# Nanobody mutations against bacterial ribonuclease P protein component

Target, the protein component of bacterial ribonuclease P: MLLVSTIKSSREIDAVFRSAQRSAQPSVIVLASRTPDGRGPEGRVAFVAGKKTGNAVRRNRSKRVLREAVRRTGGPWGGYDIVVIARANTHSATPEGLDHELRRALARLGVAGEPA

Starting nanobody, numbered sequentially along the chain: QVQLVESGGGLVQPGGSLRLSCAASGSDSDVSLRGWYRQAPGKQRELVAHILNEDYINYADSVKGRFTISRDNAKNTVYLQMNSLKPEDTAVYYCNEKDLSIDGGYGRRPEEYTSWGQGTQVTVSS

Predicted complex (target, then binder):
Amino acid sequence: MLLVSTIKSSREIDAVFRSAQRSAQPSVIVLASRTPDGRGPEGRVAFVAGKKTGNAVRRNRSKRVLREAVRRTGGPWGGYDIVVIARANTHSATPEGLDHELRRALARLGVAGEPA
Amino acid sequence: QVQLVESGGGLVQPGGSLRLSCAASGSDSDVSLRGWYRQAPGKQRELVAHILNEDYINYADSVKGRFTISRDNAKNTVYLQMNSLKPEDTAVYYCNEKDLSIDGGYGRRPEEYTSWGQGTQVTVSS
């Protein structure tokens, strides 16, 4: 698995889930929170799958699809800790559709500019 | 509205085991974070464990290796298997669900997307 700079601590991940703004798109959910002071400028991204994404094979495929979408859209994003969550239909979404959803979610969360 | 019902608490001797259950009804979100928190007398509520699926589970350091959280999606139920119980595990245990399919944060209050059970007492004493 190629690691985009990852959130490693369960405490840090829990803090994101407690405090982050969220944008739910049809095929992906994005959580964003500002990086803590003193940790440097690099953003971090974690990839997780929801309960209805299927067995381990489908879950891993969904995470891989989302990892590629993050790469295509320019992540990680400096100053932000991001959690990207696969939904039940992530594995069947087109790359173009996922990129659009991801850009829209990031714009709504103030991580990136509004899509055209 | 999600309704959460905990069960399985009780009195147990040190070194013993208990299994907590949390059945949920009223919601069918495809992405929900389920968890257990606990609150001992005079202390703040603290995370014990949370689970999104089999591949995404986090534990508090104080319970790691002794407690196991699991999820049965068919029954919409989350379990906490508590082994090697210690007196310091004595607390009211609350189950929790956070519906991640609801936009949250900016201008929204946590109670709009978070549900809590009423709690179940776990007492570990000789």

All structures and binding effects described here are computed, not measured.

## Design 1: N to S at position 53

Binder N53, in CDR2, hydrogen-bonds to the backbone of target A49. Serine is predicted to strengthen binding, and this design becomes the current lead. S53 keeps the bond and rests against target G50 and K51, while binder D55 gains its own bond to A49. The smaller side chain probably lets the loop settle closer.

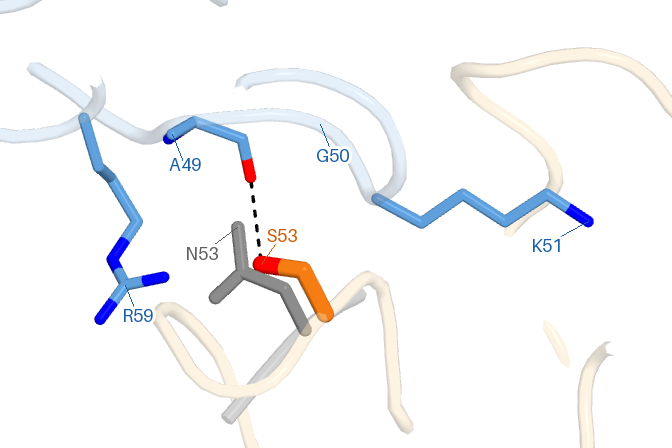
N to S at position 53, with the old side chain gray, the new one orange and target A49, G50, K51 and R59 blue. Here and below, any dashes link polar atoms that lie close in one sampled model; some don't hold up in repeat predictions, and the text doesn't count them.

## Design 2: L to D at position 52, D to S at position 55

Binder L52 touches target G50 and I85, while D55 bonds to target A49 and forms a salt bridge with K63. The mutations bring a large predicted loss. No reliable pose emerges, but burying a charge and removing a salt bridge are both plausible costs.

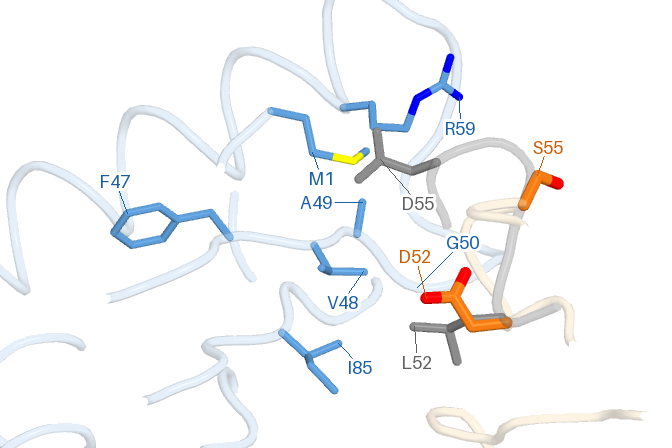
L to D at position 52 and D to S at position 55, overlaid on the earlier pose near target A49, G50, R59 and I85.

## Design 3: R to M at position 34, N to Y at position 58

Binder R34 has no lasting target contact, and N58 touches target I13. Predicted binding is stronger, so both mutations enter the current lead. Y58 lies against target S10 and D14, while M34 makes no consistent contact. The ring may cover this helix better, though its effect is not isolated.

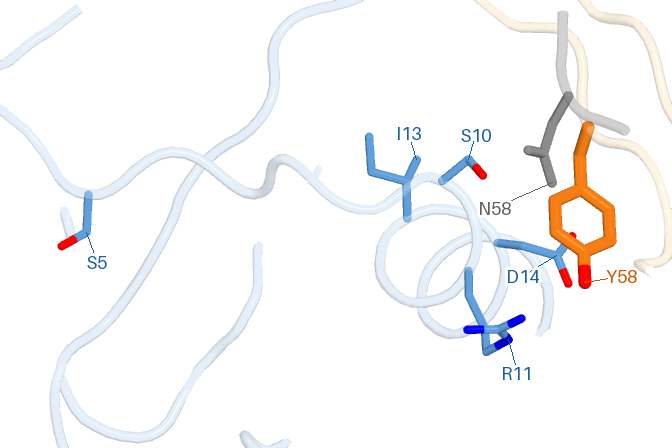
N to Y at position 58, beside target S10, R11, I13 and D14.

## Design 4: D to E at position 30, G to V at position 104

Binder D30 pairs with target R87 and bonds to the backbones of K51 and A88. Binder G104 shares a backbone hydrogen bond with target R22. This design is predicted to bind worse. E30 keeps the salt bridge but loses the A88 bond, and V104 keeps its bond while adding contact with R22. Glutamate may be too long, although valine could also contribute.

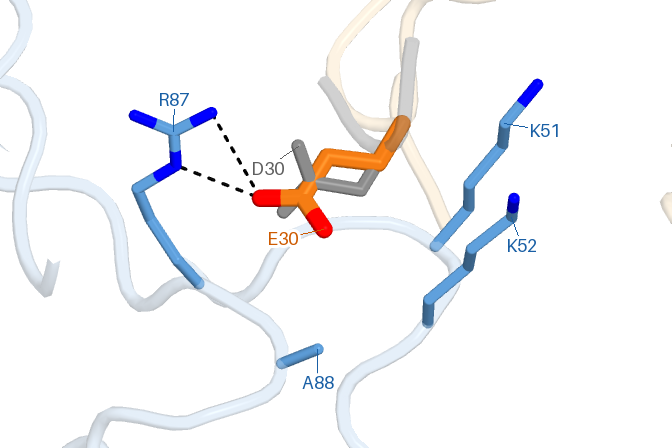
D to E at position 30, with target K51, K52, R87 and A88.

## Design 5: S to L at position 53, G to Q at position 104

Binder S53 and G104 bond to the backbones of target A49 and R22, respectively. Replacing them is predicted to destabilize the complex. L53 touches target G50 but loses the A49 bond, while Q104 trades the backbone pairing for other bonds to target A20 and R22. The new contacts apparently do not repay those lost.

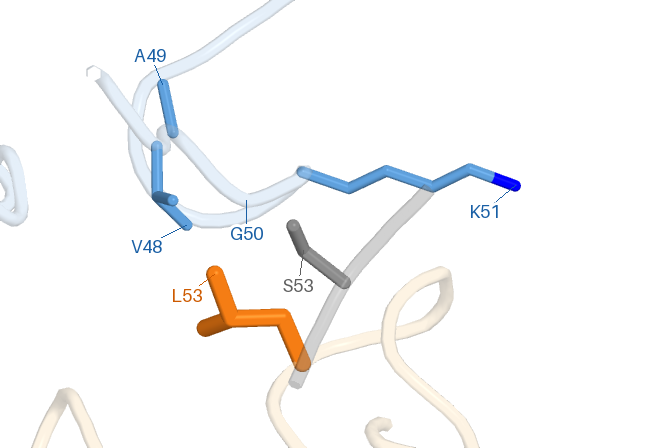
S to L at position 53, beside target V48, A49, G50 and K51.

## Design 6: S to W at position 101, Y to E at position 106

In CDR3, S101 grazes target A24, I29 and R87, and Y106 bonds to the backbone of target R108. Predicted binding is much weaker. Yet W101 presses against A24 and R87, and E106 forms a salt bridge with R108. The cost may lie elsewhere, as binder V31 and L52 lose hydrophobic contacts with target I85 and F17.

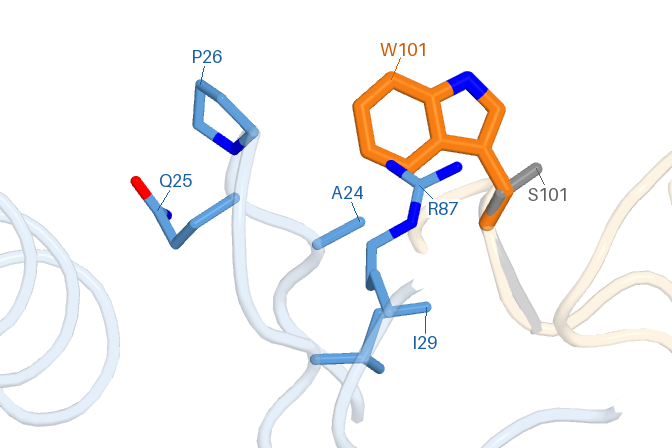
S to W at position 101, near target A24, I29 and R87.

## Design 7: S to D at position 53, D to V at position 103

Binder S53 bonds to target A49, while D103 bonds to the backbone of target A24 and pairs with R108. The result is a large predicted loss. Both new residues only brush the target, and all three polar links disappear, so either mutation could be responsible.

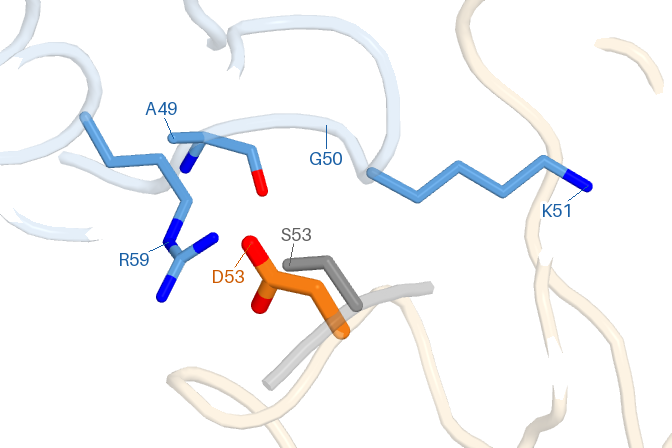
S to D at position 53, with target A49, G50, K51 and R59.

## Design 8: S to N at position 53, Y to N at position 58

Binder S53 bonds to target A49, and Y58 covers target S10 and D14. Restoring both asparagines is predicted to weaken binding sharply. N53 keeps its bond and N58 returns to target I13, but binder D55 loses its A49 bond. Only M34 now differs from the start, so it seems unable to sustain the earlier gains alone.

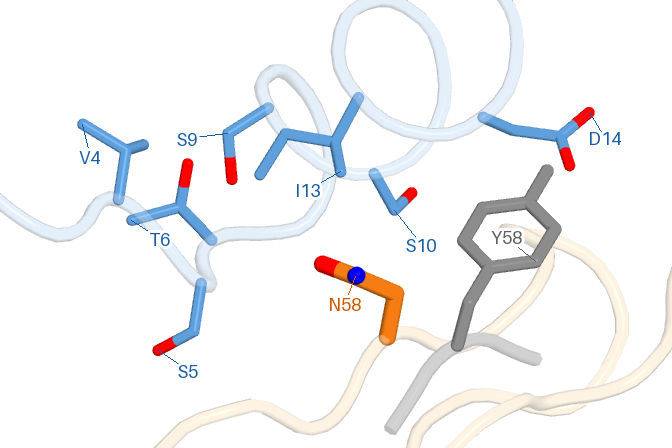
Y to N at position 58, near target S10, I13 and D14.

## Design 9: D to N at position 30

Binder D30 links CDR1 to target K51, K52, R87 and A88. Its neutral counterpart is predicted to bind far worse. N30 retains only a faint contact with K52, losing the salt bridge and both hydrogen bonds. Because the two residues are similar in size, this single mutation suggests that charge anchors the loop.

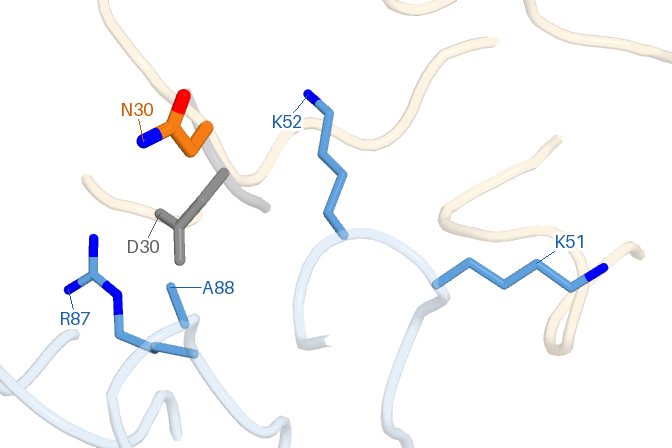
D to N at position 30, among target K51, K52, R87 and A88.

## Design 10: L to D at position 100

Binder L100 lies against target F17 and R22. Aspartate is predicted to destabilize the complex severely. The binder cannot be placed with confidence, so its new contacts are unknown. A carboxylate probably suits the F17 ring poorly, even with an arginine nearby.

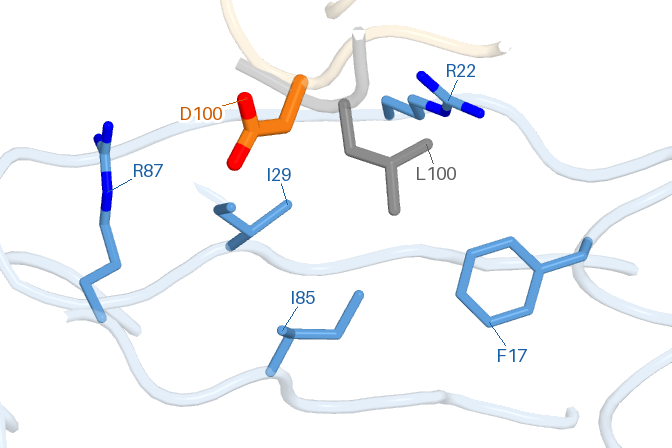
L to D at position 100, with target F17, R22, I29 and I85.

## Design 11: D to Y at position 28, Y to K at position 56

Binder D28 grazes target K52, while Y56 contacts target I13 and F17 and hydrogen-bonds to D14. A large predicted loss follows. Y28 rests on K52, and K56 touches target I13 and V48 but gives up F17 and D14. Losing the aromatic ring at 56 is a plausible cause, though the mutations are not tested separately.

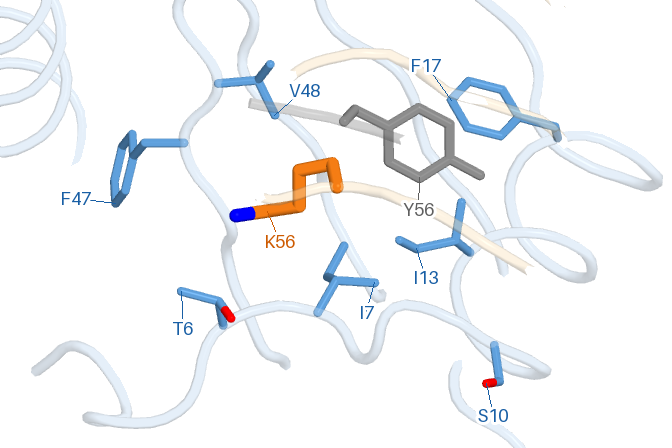
Y to K at position 56, near target I13, F17 and V48.

## Design 12: L to I at position 100, D to S at position 103

Binder L100 contacts target F17 and R22, and D103 holds target A24 and R108. Predicted binding is weaker. I100 keeps only F17, while S103 loses both the hydrogen bond and the salt bridge. Altered branching, lost charge or both may matter.

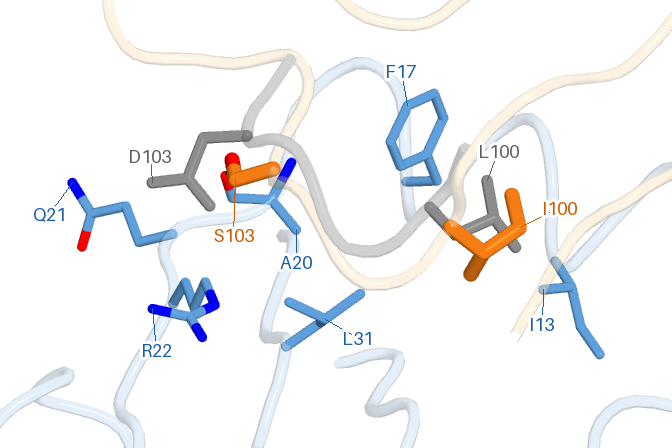
L to I at position 100 and D to S at position 103, with the old binder overlaid on the new pose near target F17, Q21 and R22.

## Design 13: S to T at position 101, G to A at position 104

Binder S101 lightly touches target A24, I29 and R87, and G104 pairs with the backbone of target R22. Predicted binding is essentially unchanged, and the current lead stays. T101 leans on R87, and A104 touches R22 while keeping the bond. These small additions seem tolerated.

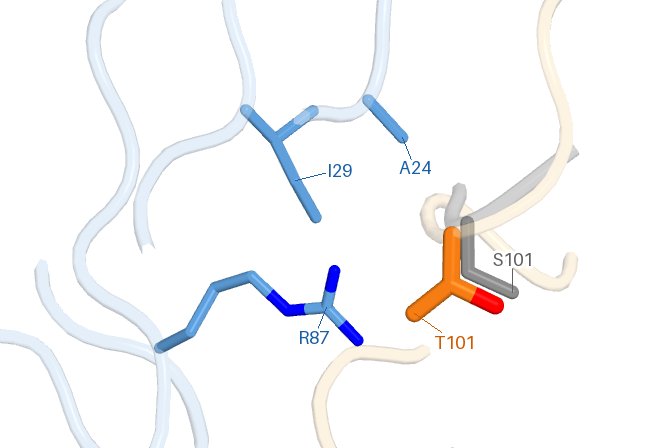
S to T at position 101, beside target A24, I29 and R87.

## Design 14: E to D at position 54

Binder E54 forms a salt bridge with target R59. The shorter acid is predicted to bind about equally well and is not adopted. D54 scarcely reaches R59, suggesting that this bridge contributes little.

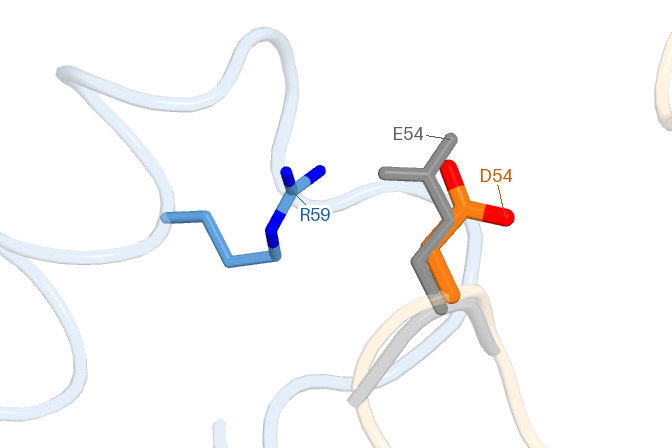
E to D at position 54, with target R59.

## Design 15: D to I at position 28, K to I at position 98

Binder D28 brushes target K52, while K98 bonds to the backbone of target F17 and sits near the positive R22. The pair is predicted to stabilize the complex and joins the current lead. I28 and I98 only graze target K51 and R22, respectively, but binder L47 and H50 gain contacts with target R18. Relief of charge repulsion may help, although several unimproved designs also separate K98 from R22, and neither mutation is isolated.

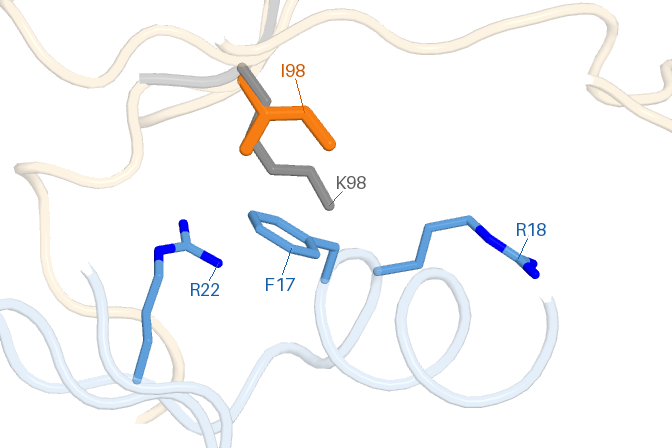
K to I at position 98, near target F17, R18 and R22.

## Design 16: Y to N at position 58, I to A at position 102

Binder Y58 now covers target S10, R11 and D14, and the backbone of I102 bonds to target R22. These mutations are predicted to weaken binding greatly. N58 touches target S10 and I13, A102 loses the R22 bond, and the distant binder D30 loses two hydrogen bonds. The smaller side chains may let the whole binder shift.

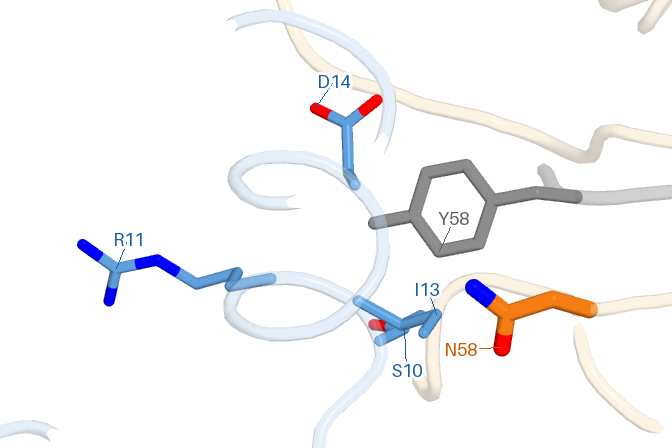
Y to N at position 58, with target S10, R11, I13 and D14.

## What the target wants from a binder

Design 15 is the best overall. It carries I28, M34, S53, Y58 and I98, and is predicted to bind far better than the start, in a confidently modelled pose.

Final sequence: QVQLVESGGGLVQPGGSLRLSCAASGSISDVSLMGWYRQAPGKQRELVAHILSEDYIYYADSVKGRFTISRDNAKNTVYLQMNSLKPEDTAVYYCNEIDLSIDGGYGRRPEEYTSWGQGTQVTVSS

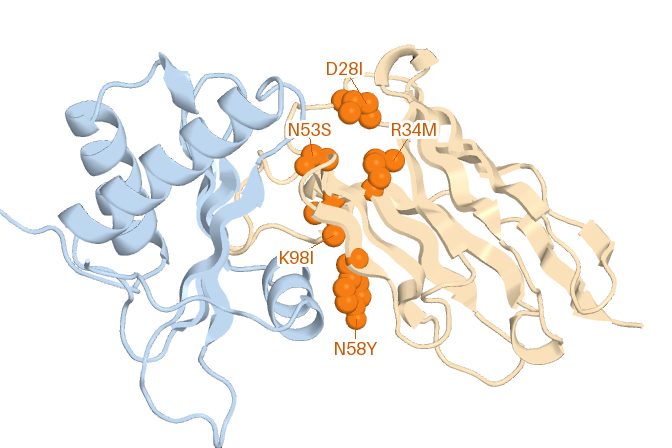
The final complex, with the target pale blue, the binder pale orange and side chains that differ from the start as orange spheres.

The predictions favor precisely placed acids on the binder. The clearest is D30, facing target R87 and A88. Paired mutations also support D55 near target K63 and D103 near target R108, whereas the salt bridge from binder position 54 appears dispensable.

They also favor hydrophobic and aromatic cover of the target helix from S10 to R18, with binder L52, Y56 and L100 around target F17, and binder Y58 over target S10 and D14. Binder position 53 does best with a small hydrogen-bond donor, and isoleucines at 28 and 98 are favored as a pair.

The modelled losses argue against neutralizing binder D30 or putting charged residues in place of those covering target F17 and, less certainly, against bulky residues at binder positions 53, 101 and 104.